Mutating a nanobody against a single-strand binding protein

The target is a single-strand binding protein family member from Flavobacteriaceae: MESIFISGNIGSDADVKQKSQDQFLIRFSLAATKKWIDPETGEQDSRTNWYTVFKRTKKHPQKLIDLLKKGHKVLVVGEPSYNVNTYGSGVKVEVLVNAKNIELQTFDKSDNSVSNNQNSGTDDDDLPF

The starting nanobody, numbered sequentially rather than by an antibody scheme, is: QVQLVESGGGLVQAGASLRLSCAASGSISNAPLAEFGWYRQAPGKQRELVAAISISGSSTNYADSVKGRFTISRDRAKNMVYLQMNSLKPEDTAVYYCNFEDPGAWDEPDSWGQGTQVTVSS

All structures and binding effects here are computed predictions, not measurements.

How does L33→I/E101→T in the binder change affinity for the target?

Result: Predicted affinity hardly changes, so the starting design remains the running best. In CDR1, I33 keeps leucine's contacts with target F54, L96 and R56 and adds N98. In CDR3, T101 replaces salt bridges to target K19 and R56 with a hydrogen bond to K19. New framework hydrogen bonds may compensate.

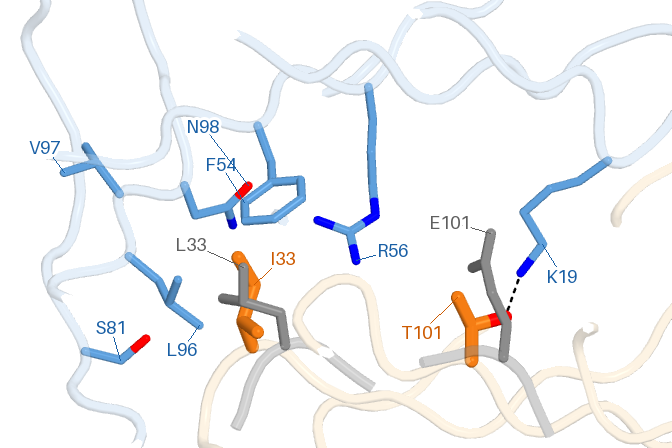
L33→I/E101→T near target K19, F54, R56 and L96, with old side chains gray, new ones orange and target residues blue. Here and below, any dashes link polar atoms that lie close in one sampled model; some don't hold up in repeat predictions, and the text doesn't count them.

Would you keep the N30→L/L33→K/D110→E mutant or drop it?

Result: Drop it; predicted binding suffers. Binder K33 gains a salt bridge to target E79 but loses L96, while CDR1 position 30 loses its faint contacts. In CDR3, E110 touches target K19 without the former salt bridge, and binder W106 leaves target F54. The lost hydrophobic contacts may outweigh the new charge pair.

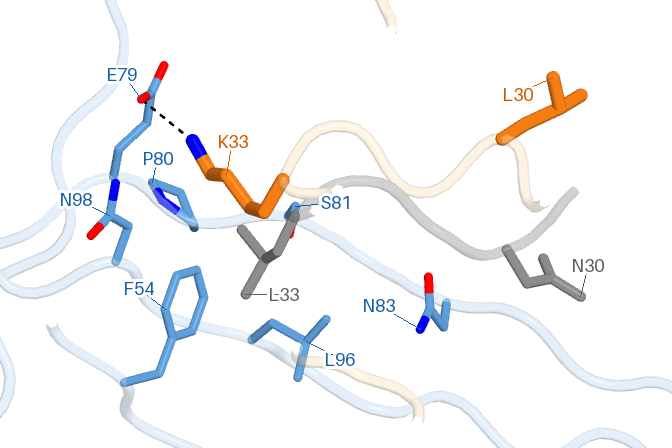
L33→K/N30→L near target F54, E79, N83 and L96.

Can you state how N99→T/E108→K/D110→Y alters the interaction?

Result: The predicted interaction is diminished, with no reliable placement of the binder. Previously, CDR3 residues N99 and E108 grazed target K19 and K17, respectively, and binder D110 formed a salt bridge with K19. Removing acids and adding lysine plausibly suits this positive patch poorly.

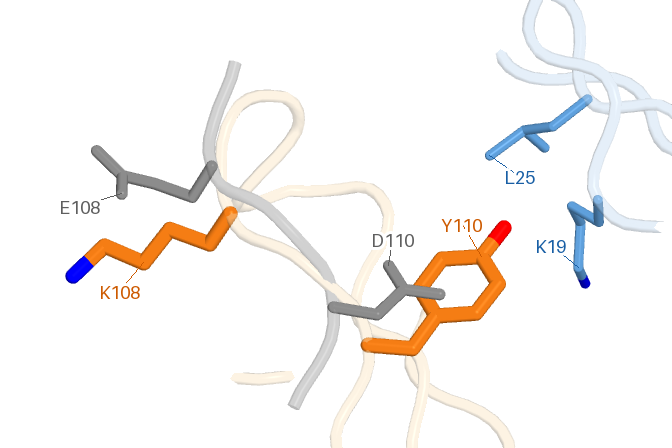
D110→Y/E108→K with target K19 and L25.

What does I55→V/D102→N do to affinity?

Result: It is predicted to stay about level. Neither binder position, 55 in CDR2 or 102 in CDR3, makes lasting contact with the target before or after, which may explain the tolerance.

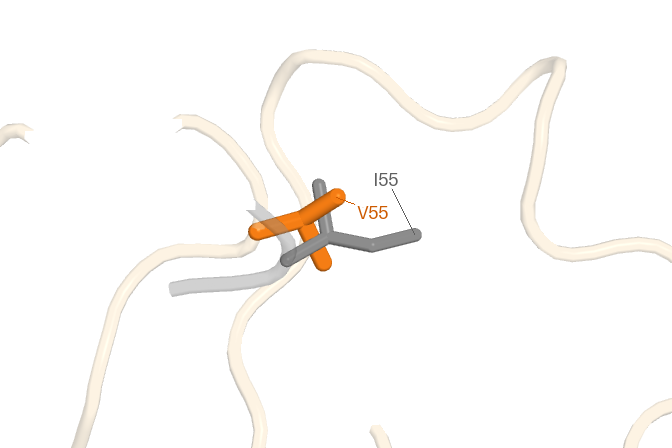
I55→V, with no target residue close enough to draw.

Is G104→A/D110→E worth keeping?

Result: Either way; modelled binding hardly shifts, and the running best stands. In CDR3, A104 brushes target F54 as glycine did, and just reaches N83 and L96. Binder E110 preserves the negative charge and the salt bridge to target K19.

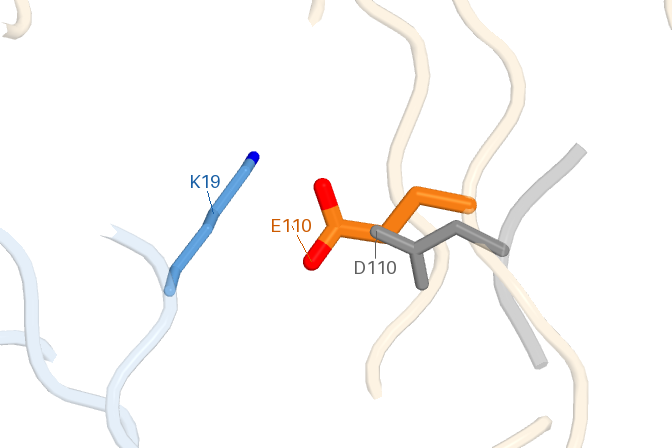
D110→E beside target K19.

How does W106→Y/E108→Q alter the interaction?

Result: The computed interaction is greatly diminished, and the binder's position becomes uncertain. Its CDR3 residue W106 had rested against target strand residues D15, V16, K17, L25, I26, R27 and F54, with a backbone hydrogen bond to K17. Tyrosine's smaller ring may not cover that surface, though losing the acid near target K17 could also matter.

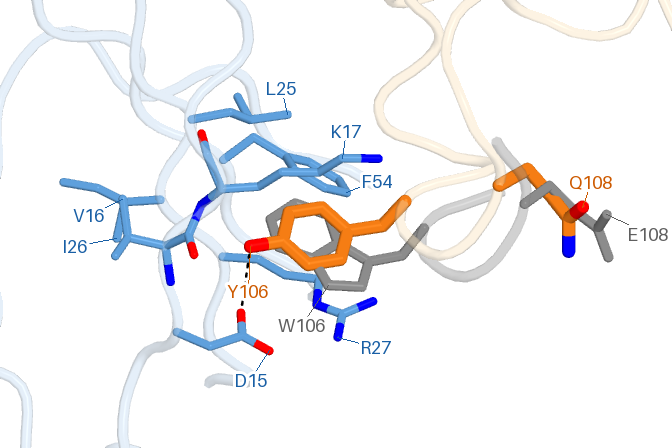
W106→Y/E108→Q near target K17, L25, R27 and F54.

How does W106→D/D110→N change affinity?

Result: Predicted affinity falls sharply, and no dependable complex emerges. A small, charged aspartate is unlikely to replace tryptophan's broad packing, and neutral binder N110 cannot form a salt bridge with target K19.

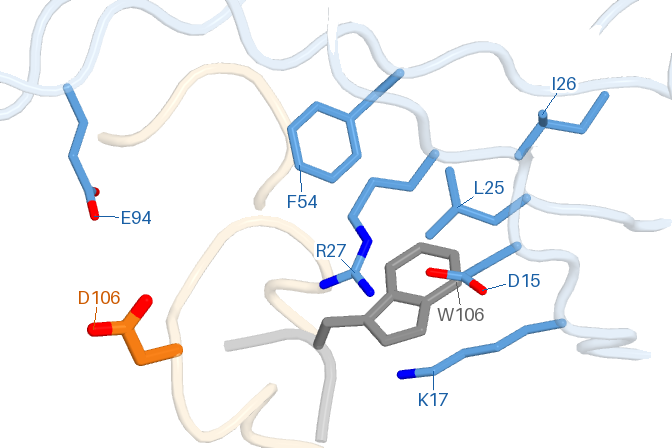
W106→D laid onto the earlier design's pose, near target K17, L25, R27 and F54.

Would you keep N30→D/L33→K or drop it?

Result: Drop it; binding is expected to suffer badly. Binder N30 had skimmed target N83, V84 and N85, while binder L33 lay against target F54 and L96. Charge may again be unwelcome on that hydrophobic patch, but without a trustworthy structure, the steeper loss than in the earlier K33 mutant goes unexplained.

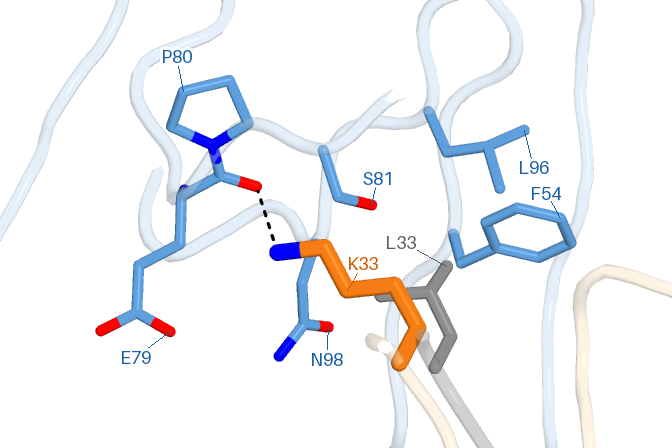
L33→K near target F54, E79 and L96.

What happens to the interaction with I53→L/E101→D/A105→K?

Result: The predicted interaction is enhanced, and this mutant becomes the running best. The shorter binder D101 keeps glutamate's salt bridges to target K19 and R56. Positions 53 in CDR2 and 105 in CDR3 have no stable target contact before or after, so the contacts do not explain the gain.

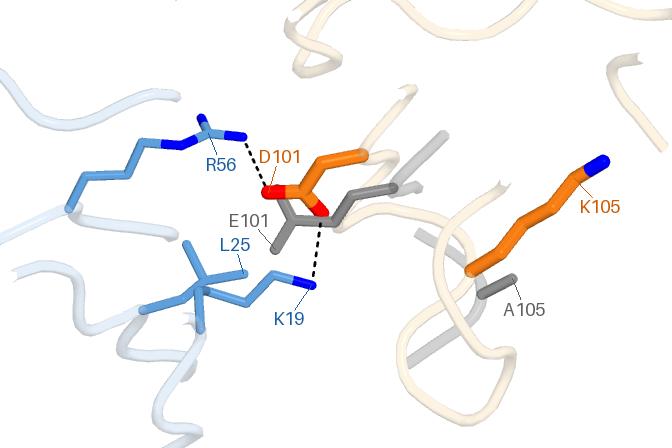
E101→D/A105→K with target K19, L25 and R56.

How does P32→N/L33→Q/W106→E affect affinity?

Result: Computed affinity drops steeply, with no convincing bound arrangement. In CDR1, P32 had touched target S81, and its neighbour L33 target F54 and L96. Making both polar while replacing binder W106 with an acid probably strips away much hydrophobic packing, though no single mutation can be blamed.

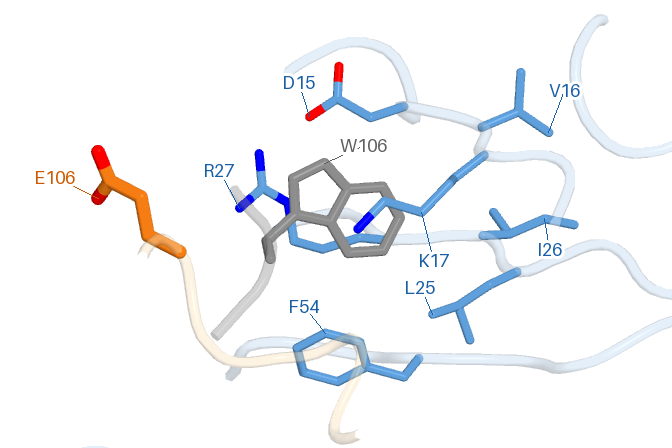
W106→E laid onto the earlier design's pose, near target D15, K17, L25 and R27.

Should E35→P/P103→V/D110→E be kept?

Result: Either way; predicted binding is similar, so the running best stays. In CDR1, P35 loses the salt bridge to target R56 but reaches F129. In CDR3, V103 retains target F54 and trades L25 for L96, while binder E110 moves its salt bridge from target K19 to K17. The binder shifts, gaining framework contacts that may offset losses at its P32 and L33.

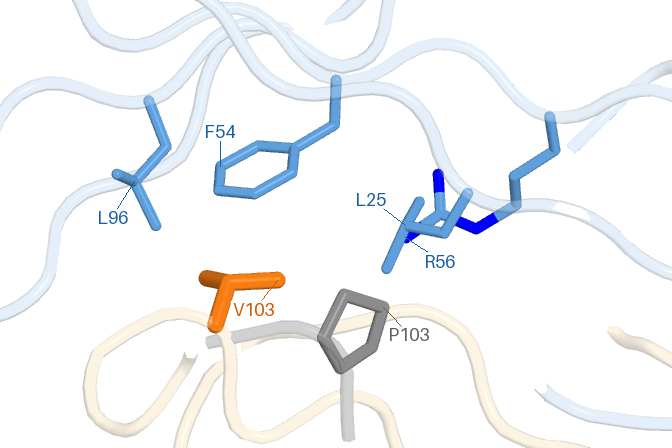
P103→V near target L25, F54, R56 and L96.

Can you say how N30→Q/W106→I alters the interaction?

Result: The modelled interaction is much weaker, and the binder cannot be placed with confidence. Its N30 had only grazed target N83, so losing W106 is the likelier cause. Isoleucine is hydrophobic too, suggesting that the site needs tryptophan's size and flat shape.

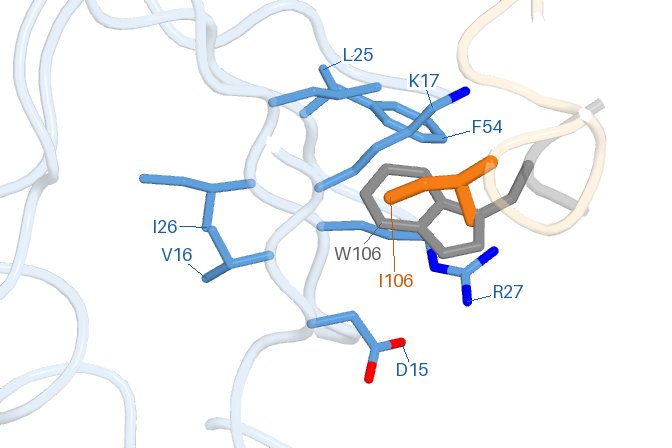
W106→I near target K17, L25, R27 and F54.

What does L33→S/E35→K/P103→M do to affinity?

Result: It lowers predicted affinity. Binder S33 keeps the backbone hydrogen bond to target R56 but loses F54 and L96. Binder K35 reaches target F129, yet replaces a salt bridge to R56 with a like charge. Binder M103 retains target L25 and F54 and also touches R56, but offers no balancing charge.

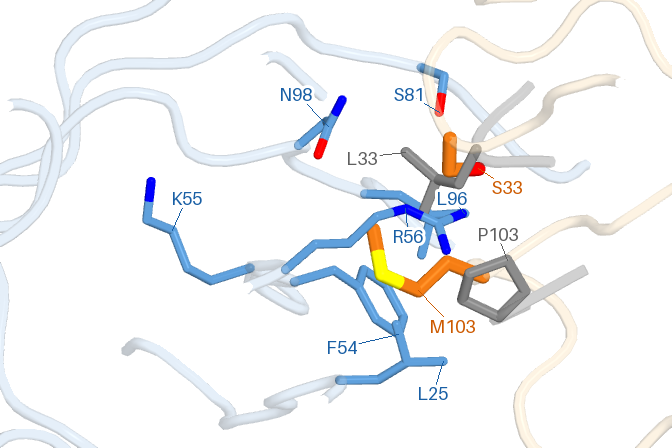
P103→M/L33→S near target L25, F54, R56 and L96.

Would you keep E35→K/P103→E or drop it?

Result: Keep it; predicted binding improves, making this the running best. Binder E103 gives up target F54, retains L25 and forms salt bridges with K19 and R56. Binder K35 again trades its salt bridge for a like charge near target R56 and contact with F129, while the framework gains contacts with target Q21. Unlike in the previous mutant, binder L33 is retained and the new acid may offset the repulsion.

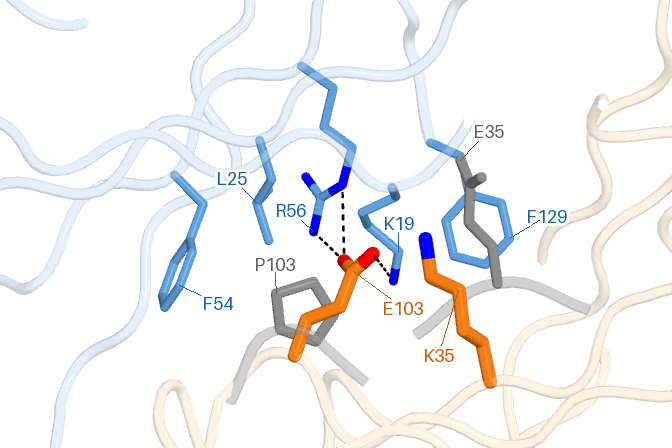
P103→E/E35→K near target K19, L25, R56 and F129.

How does A31→S/G104→L/D110→E alter the interaction?

Result: The computed interaction is enhanced, and these mutations join the running best. Where binder G104 only brushed target F54, leucine settles against N83 and L96. Binder positions 31 in CDR1 and 110 still merely skim target N83 and K19, respectively, and some framework contacts disappear. Leucine's added packing is the likeliest explanation, although it is not tested alone.

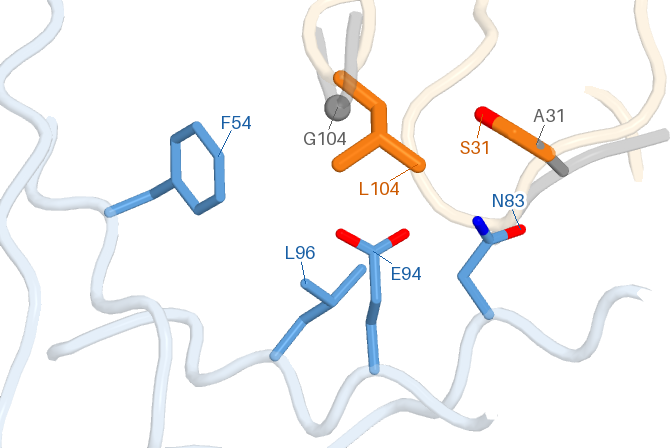
G104→L/A31→S near target F54, N83 and L96.

How does K35→E/E103→P change affinity?

Result: Predicted affinity falls sharply, so the running best stands. Binder E35 regains its salt bridge to target R56, and binder P103 its contact with target F54. However, position 103 loses its salt bridges to target K19 and R56, and binder residues 35, 59 and 61 lose target F129. This reversal supports K35 and E103 as a pair without separating their effects.

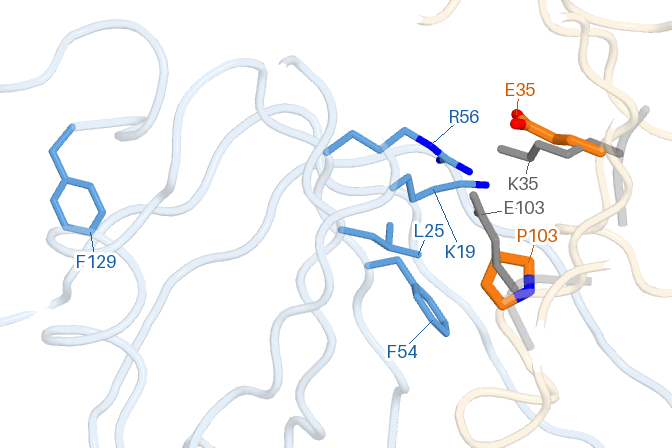
E103→P/K35→E near target K19, F54, R56 and F129.

The best design overall carries A31→S/E35→K/I53→L/E101→D/P103→E/G104→L/A105→K/D110→E. It has a confidently modelled interface and is predicted to bind far better than the start: QVQLVESGGGLVQAGASLRLSCAASGSISNSPLAKFGWYRQAPGKQRELVAALSISGSSTNYADSVKGRFTISRDRAKNMVYLQMNSLKPEDTAVYYCNFDDELKWDEPESWGQGTQVTVSS

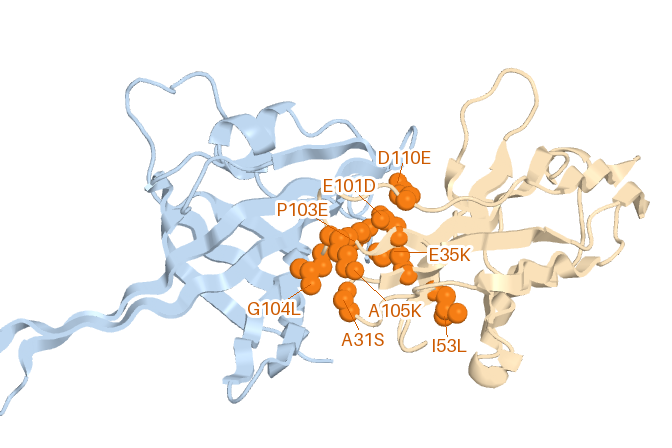
The final complex, with the target pale blue, the binder pale orange and side chains that differ from the start as orange spheres.

For this target, the predictions favor tryptophan at binder position 106, spread across the strands around target K17, L25, R27 and F54. They also favor hydrophobic side chains at binder position 33, against target F54 and L96, and at 104, where leucine is long enough to rest on target N83 and L96.

Target K19 and R56 appear to want acidic partners, supplied by binder D101 and E103. Lysine at binder position 35 is favored together with E103, and joins CDR2 in contacting target F129, while the framework meets target Q21 and Q23. Either acid appears acceptable at binder position 110.

Although the mutations come in combinations, the predictions consistently argue against replacing W106, making position 33 polar or charged, or removing the acid at 110.